Researcher: A tyrosine on a strand marks this site on the nucleoside diphosphate kinase regulator from Gammaproteobacteria. The binder is a nanobody, and numbering runs sequentially along each chain, without an antibody scheme.

The target is: MTALPPITVSTLDRERLYALLEKHPGDQEVVDHLYDELDRARFLEPEAMPDDVVRLNSRARFLHEDSGKTYELVLSMPAEASAGDDRLSILSPVGAALLGLSVGATIEWPSKGKTLHLRLTGVAQA

The starting nanobody is: EVQLVESGGGLVQPGRSLTLSCAASGFTISLYVMGWYRQAPGKQRELVAAIGSGFPKYADSVKGRFTISRDNAKNSIYLQMNSLRPEDTALYYCAAGVNTFDPDYWGQGTQVTVSS

Computed backbone of the complex, before any changes:
């Protein structure tokens, strides 16, 4: 249960994400996950954020280990995510799981006996 | 093992309704974007409807007539198809993925035929 390292989130993304979550959007499981991660996150100013950490508007390359498929998608706010096929909503389970991770991290969504297995292989910032 | 099993297709007259069902096993649908796709003879497969963390998304040709829904307890999605037209004739597939562009998992499909 414990032992997961805190994610790293910019202070700009913190403000945007808390404002979004306050509106109680989408699936409660995803919302609860984001609140939990933000409550234990390390926050840095945008200029201090590492280049290999996923933040809003980062282009993330990742492997969906369960299917073996690779993806390259831009982590986006929900309104922006509907604008293009190369975008992934922060309110999707995959999107929420990617926030604040660094290249090389593996991602699990351990809940209810099933997990989502992803491996982050690249990040490009906007 | 992952399975997506569609049902509910058939032959119907124009103007009638059908409900398609898709039961998933081997994964939890709430972790994915779930969708209905269709392929008519001689055409490319196209997205019909999708449901994920936001509002459902629909193809322009079906807006107002089709409704996608999700039942997480039954690990299933549905497509309510009203006011069916001959151009809705297609093989309908259930799919799951990270987004709608290139789903990770596909069902076998269920045929819908709309004809007098």
């Amino acid at each position: 249960m414990t032992a997961l390292p805190p994610i790293t989130v910019s202070t700009l993304d913190r403000e945007r994400l808390y404002a979004l979550l306050e509106k109680h959007p989408g699936d409660q499981e995803v919302v609860d996950h984001l609140y939990d991660e933000l409550d234990r996150a390390r926050f840095l100013e945008p200029e201090a954020m590492p280049d290999d950490v996923v933040r809003l508007n980062s282009r993330a390359r990742f492997l969906h280990e369960d299917s073996g498929k690779t993806y390259e998608l831009v982590l986006s706010m929900p309104a922006e995510a509907s604008a293009g096929d190369d975008r992934l909503s922060i309110l999707s389970p995959v999107g929420a799981a990617l926030l604040g991770l660094s290249v090389g991290a593996t991602i699990e969504w351990p809940s209810k006996g099933k997990t989502l297995h992803l491996r982050l292989t690249g990040v490009a910032q906007a | 093992e992952v399975q997506l099993v569609e049902s509910g297709g058939g032959l119907v007259q124009p103007g009638r309704s059908l409900t398609l069902s898709c039961a998933a096993s081997g994964f939890t649908i709430s972790l994915y974007v779930m969708g209905w796709y269709r392929q008519a003879p001689g055409k490319q497969r196209e997205l019909v409807a999708a449901i994920g963390s936001g509002f459902p998304k629909y193809a322009d040709s079906v807006k107002g007539r089709f409704t996608i829904s999700r039942d997480n307890a039954k690990n299933s999605i549905y497509l309510q198809m009203n006011s069916l037209r001959p151009e809705d004739t297609a093989l309908y597939y259930c799919a799951a993925g990270v987004n709608t562009f290139d789903p990770d998992y596909w069902g076998q499909g269920t045929q819908v035929t709309v004809s007098s």

Modeller: All structures and outcomes here come from computation, not from experiment. Each design is compared with its parent, the best design so far.

Researcher: Take Leu31 to Asp in CDR1, with Val98 to Leu and Asn99 to Gly in CDR3. Leu31 rests on target Pro93 and Trp109, Val98 meets target Phe62, Tyr71 and Val94, and Asn99 grazes target Tyr71, Leu73 and Asp85. Would this design bind weaker than the parent, or stronger?

Modeller: Weaker, by prediction, with no dependable binding arrangement. Two hydrophobic contacts change at once, so no single substitution can be blamed.

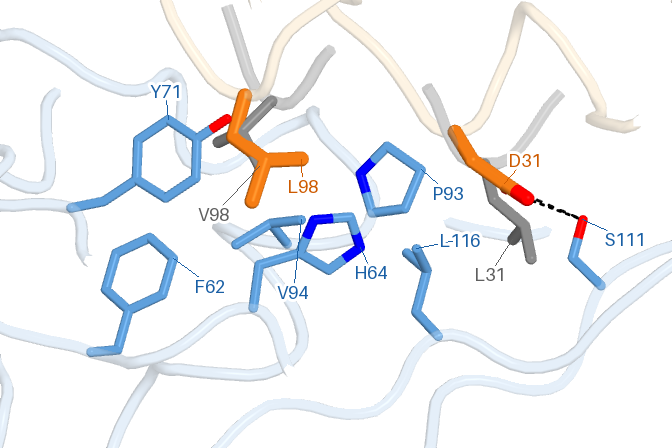
Val98 to Leu and Leu31 to Asp near target Phe62, Tyr71 and Pro93, with old side chains gray, new ones orange and target residues blue. Only one of the repeated predictions is pictured each time, with dashes for its possible hydrogen bonds; a bond that most other predictions lack is treated as absent in the text.

Researcher: Now Gly26 to Lys, Asp102 to Tyr and Asp104 to Thr. Gly26 in CDR1 has no lasting contact. In CDR3, Asp102 forms a salt bridge with target Lys69 and a backbone hydrogen bond to target Tyr71, while Asp104 hydrogen-bonds to target Ser67 and Tyr71. What does this do to affinity?

Modeller: It lowers predicted affinity, and the nanobody's placement becomes uncertain. Losing both carboxylates may undo those polar links, though the effects aren't separated.

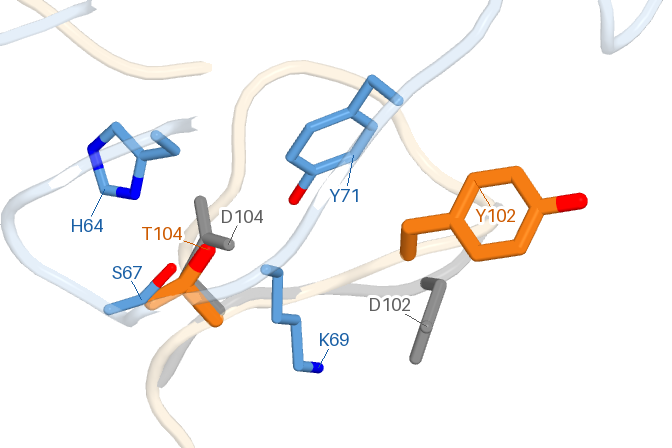
Asp104 to Thr and Asp102 to Tyr beside target His64, Ser67, Lys69 and Tyr71.

Researcher: Which direction does binding move with Val98 to Phe alone, where valine lies against target Phe62, Tyr71 and Val94?

Modeller: Upward, as modelled, and this becomes the parent. The nanobody shifts, and Phe98 keeps those partners, adds target His64, Leu116 and Leu118, and bonds through its backbone to Tyr71. Binder Thr28 also gains a hydrogen bond to target Ser111. The ring probably fills a hydrophobic patch that valine only partly covers.

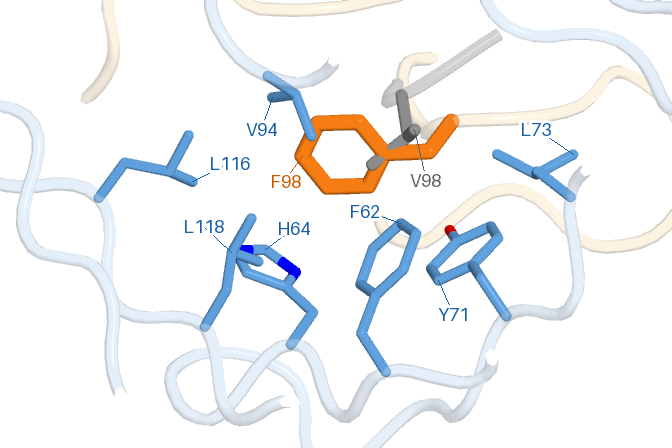
Val98 to Phe among target Phe62, His64, Tyr71, Val94, Leu116 and Leu118.

Researcher: Binder Pro56 in CDR2 has no consistent partner. Could Pro56 to Thr give a tighter hold?

Modeller: No, the predicted hold stays similar, so the parent stands. Threonine only brushes target Ser82. Binder Ser53 gains hydrogen bonds while Phe98 loses its backbone bond, changes that may cancel.

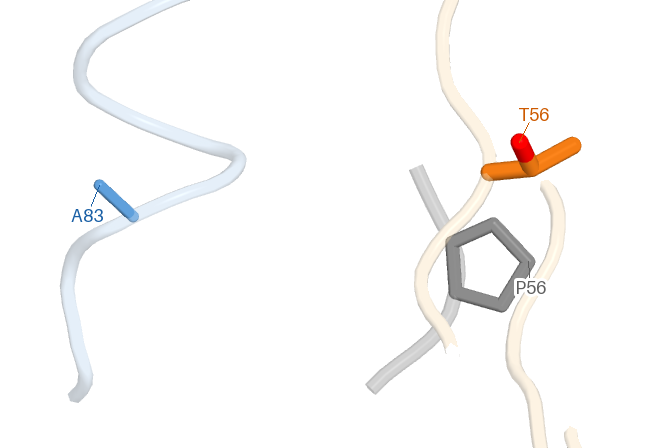
Pro56 to Thr near target Ala83.

Researcher: Thr100 in CDR3 hydrogen-bonds to the backbone of target Gly84 through both side chain and backbone. Tighter or looser after Thr100 to Asn?

Modeller: Neither, really, in the prediction, and threonine stays. Asparagine hardly reaches Gly84, but new backbone bonds from binder Gly26 and Phe27 to target Lys114 and Lys112 may compensate.

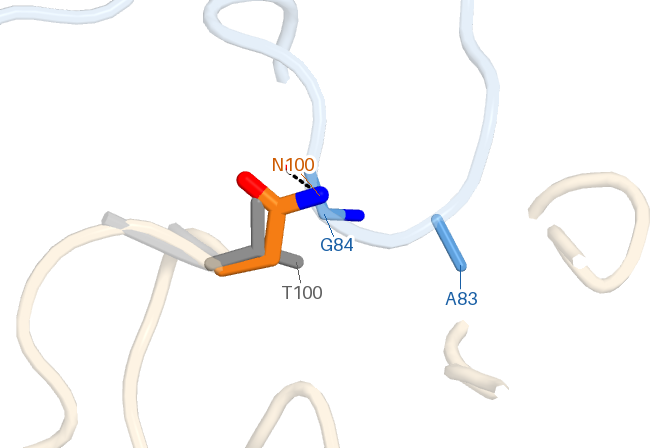
Thr100 to Asn beside target Ala83 and Gly84.

Researcher: Gly52 in CDR2 just grazes target Ala83. Would Gly52 to Phe bind weaker than the parent, or stronger?

Modeller: Much weaker is the expectation, and no reliable complex emerges. There is probably no room for a ring where glycine sits.

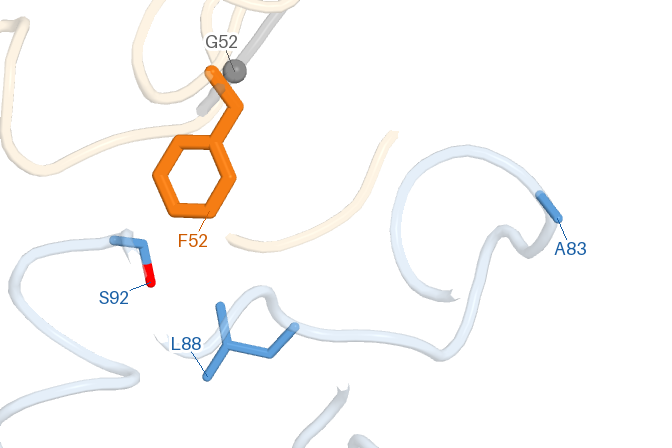
Gly52 to Phe near target Ala83, Leu88 and Ser92.

Researcher: Binder Leu31 now touches target Pro93, Trp109 and Leu116. Tell me what Leu31 to Asp alone does to affinity.

Modeller: It leaves computed affinity about unchanged, and isn't kept. Aspartate loses Trp109 but retains the other two and hydrogen-bonds to target Ser111. That polar neighbour may make a charge tolerable here.

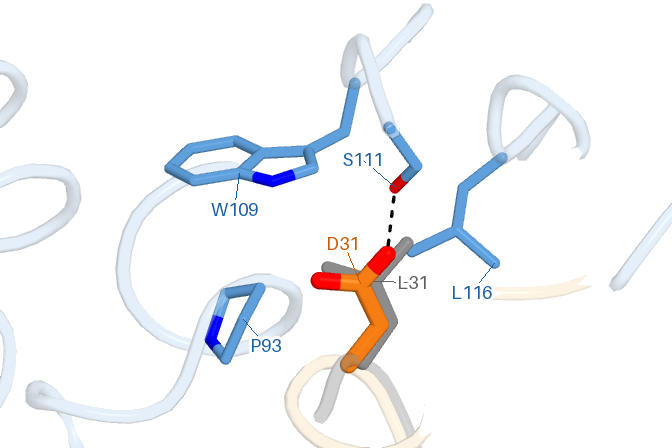
Leu31 to Asp with target Pro93, Trp109, Ser111 and Leu116.

Researcher: From those same leucine contacts, which direction does binding move with Leu31 to Tyr?

Modeller: Nowhere; the prediction stays flat, and leucine remains. Tyrosine keeps all three partners, adds target Pro110 and Ser111, and hydrogen-bonds to Trp109 and the Pro110 backbone. The contacts don't explain why this brings no gain.

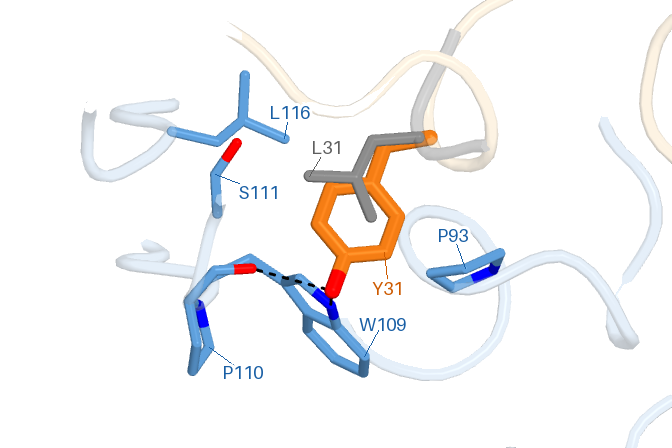
Leu31 to Tyr with target Pro93, Trp109, Pro110, Ser111 and Leu116.

Researcher: Phe55 in CDR2 shares a backbone hydrogen bond with target Ala83. Could Phe55 to Tyr tighten the hold?

Modeller: No, the modelled hold is similar, and the parent is retained. Tyrosine loses that bond and only skims target Ser82, suggesting the bond contributes little.

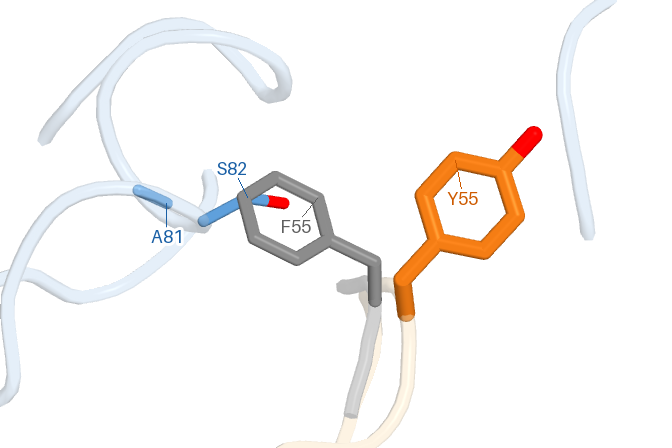
Phe55 to Tyr near target Ala81 and Ser82.

Researcher: Consider Leu31 to Asp, Thr100 to Gly and Asp102 to Phe. Leu31 sits on target Pro93, Trp109 and Leu116, Thr100 bonds to target Gly84, and Asp102 pairs with target Lys69. Tighter or looser?

Modeller: Far looser, as computed, with no trustworthy placement. Since Asp31 alone is tolerated, suspicion falls on the CDR3 substitutions or the combination. Glycine may slacken the loop just as its salt bridge disappears.

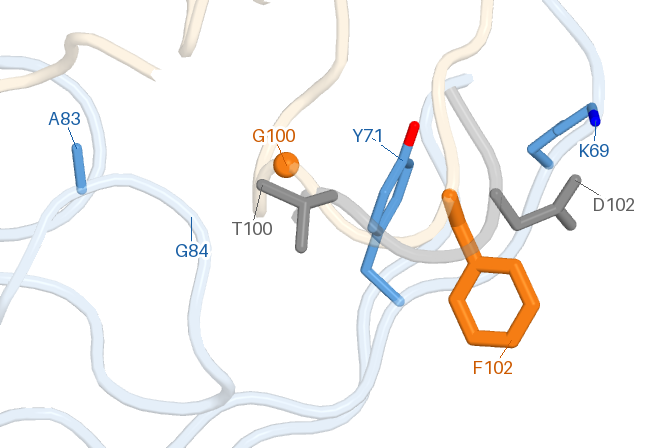
Asp102 to Phe and Thr100 to Gly with target Lys69, Tyr71, Ala83 and Gly84.

Researcher: Binder Asp104 hydrogen-bonds to target His64, Ser67 and Tyr71. Would the Asp104 to Tyr design bind weaker or stronger?

Modeller: Much weaker, by prediction, and its contacts can't be assigned. A compact carboxylate can accept several hydrogen bonds at once, which a bulky phenol probably cannot reproduce in this polar cluster.

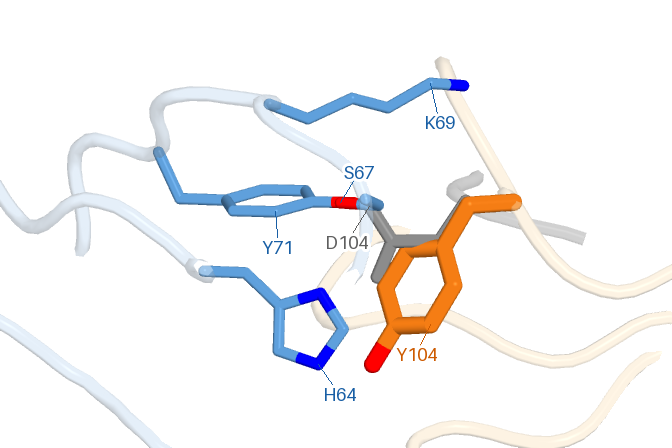
Asp104 to Tyr beside target His64, Ser67, Lys69 and Tyr71.

Researcher: Tyr32 in CDR1 lies against target His64 and Leu116 and hydrogen-bonds to the histidine. What does Tyr32 to Gln do to affinity?

Modeller: It lowers expected affinity sharply, leaving no convincing arrangement. Glutamine can still form hydrogen bonds, so the ring's shape and reach are probably what it lacks.

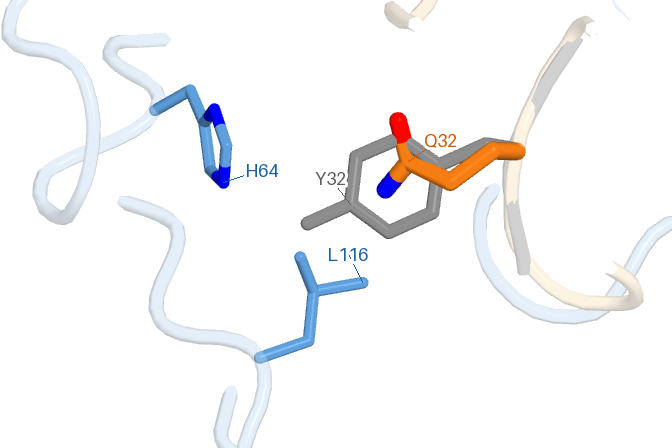
Tyr32 to Gln with target His64 and Leu116.

Researcher: Take Lys57 to Ile, Asp102 to Tyr and Pro103 to Gln. Lys57 in CDR2 brushes target Ala83 and Asp85. In CDR3, Asp102 and Pro103 engage target Lys69, by a salt bridge and a backbone hydrogen bond respectively. Which direction does binding move?

Modeller: Upward, in the prediction, and all three enter the parent. Tyr102 lies against target Asp85 and hydrogen-bonds to it, while Ile57 and Gln103 have no stable partners. The nanobody shifts: its Ser53 backbone bonds to target Ser89, Phe55 meets target Pro25, and framework Arg70 pairs with target Asp27, as in the starting design. Losses include binder Tyr32's bond to target His64 and Leu31's contact with target Pro93. The new seating may explain the gain, but no substitution can take sole credit.

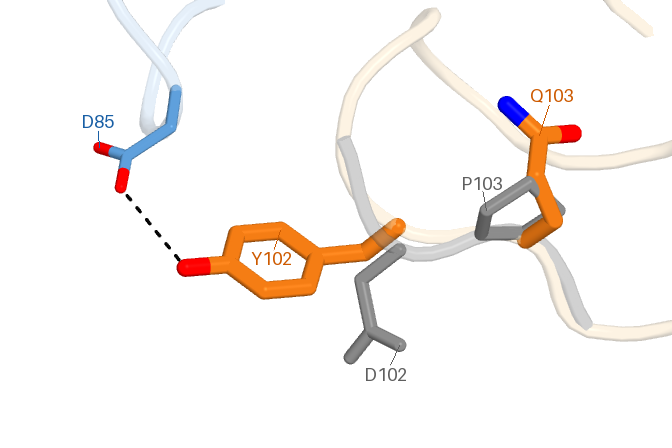
Asp102 to Tyr and Pro103 to Gln with target Asp85.

Researcher: Now Leu31 to Asp, Phe101 to Pro and Asp104 to Phe. Leu31 touches target Trp109 and Leu116, and Phe101 in CDR3 covers target Gly84 and Asp85. Asp104 now makes the salt bridge to target Lys69 and bonds to target Tyr71. Could these give a tighter hold?

Modeller: No, a far looser predicted hold, without a well-defined complex. That fits the earlier result for an aromatic at 104, though proline may also distort the loop.

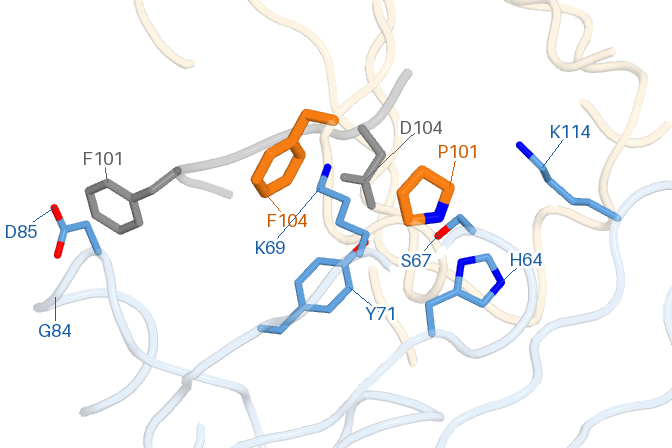
Asp104 to Phe and Phe101 to Pro near target Lys69, Tyr71, Gly84 and Asp85.

Researcher: Binder Gln103 makes no persistent contact. Tighter or looser after Gln103 to Pro?

Modeller: Much tighter, as modelled, and the restored proline is kept. It has no regular partner either, and the only added contact is binder Phe101 against target Ser82. That hardly explains so large a gain; proline may brace CDR3 in a suitable shape.

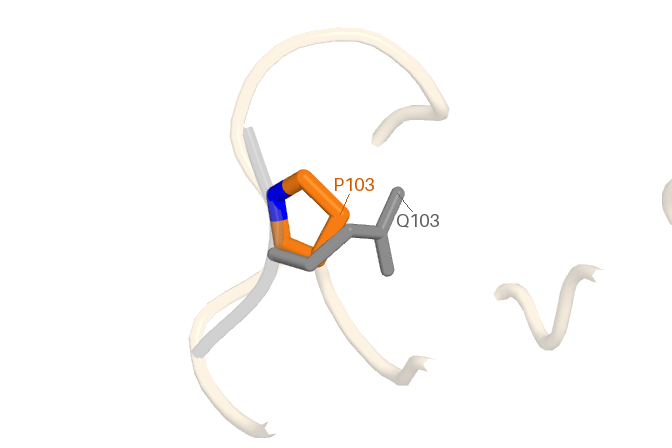
Gln103 to Pro, with no target residue close enough to draw.

Researcher: Which design is best overall?

Modeller: That one, which is predicted to bind far better than the start. It carries Lys57 to Ile, Val98 to Phe and Asp102 to Tyr.

Its sequence is: EVQLVESGGGLVQPGRSLTLSCAASGFTISLYVMGWYRQAPGKQRELVAAIGSGFPIYADSVKGRFTISRDNAKNSIYLQMNSLRPEDTALYYCAAGFNTFYPDYWGQGTQVTVSS

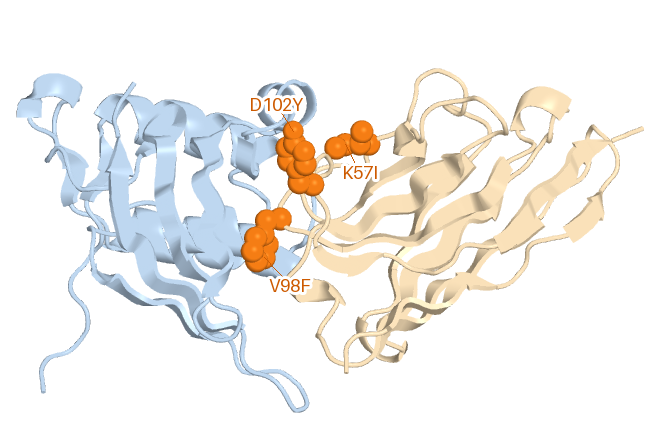
The whole final complex, with the target pale blue, the binder pale orange and side chains that differ from the start as orange spheres.

Researcher: What does this target want from a binder?

Modeller: The predictions favor an interface led by CDR3. Position 98 suits an aromatic ring against target Phe62, Tyr71, Val94 and Leu116, and 104 suits a small acid for target Lys69 and Tyr71. Binder Asn99, Phe101 and Tyr102 engage the target loop around Asp85, probably supported by proline at 103, although Tyr102 is only ever introduced alongside other substitutions.

Binder Leu31, Ser53, Phe55 and Arg70 complete the interface. The single substitutions at 31, 55, 56 and 100 make little difference. The predictions argue against bulk at 52, glutamine in place of the ring at 32 or the proline at 103, and an aromatic replacing the acid at 104.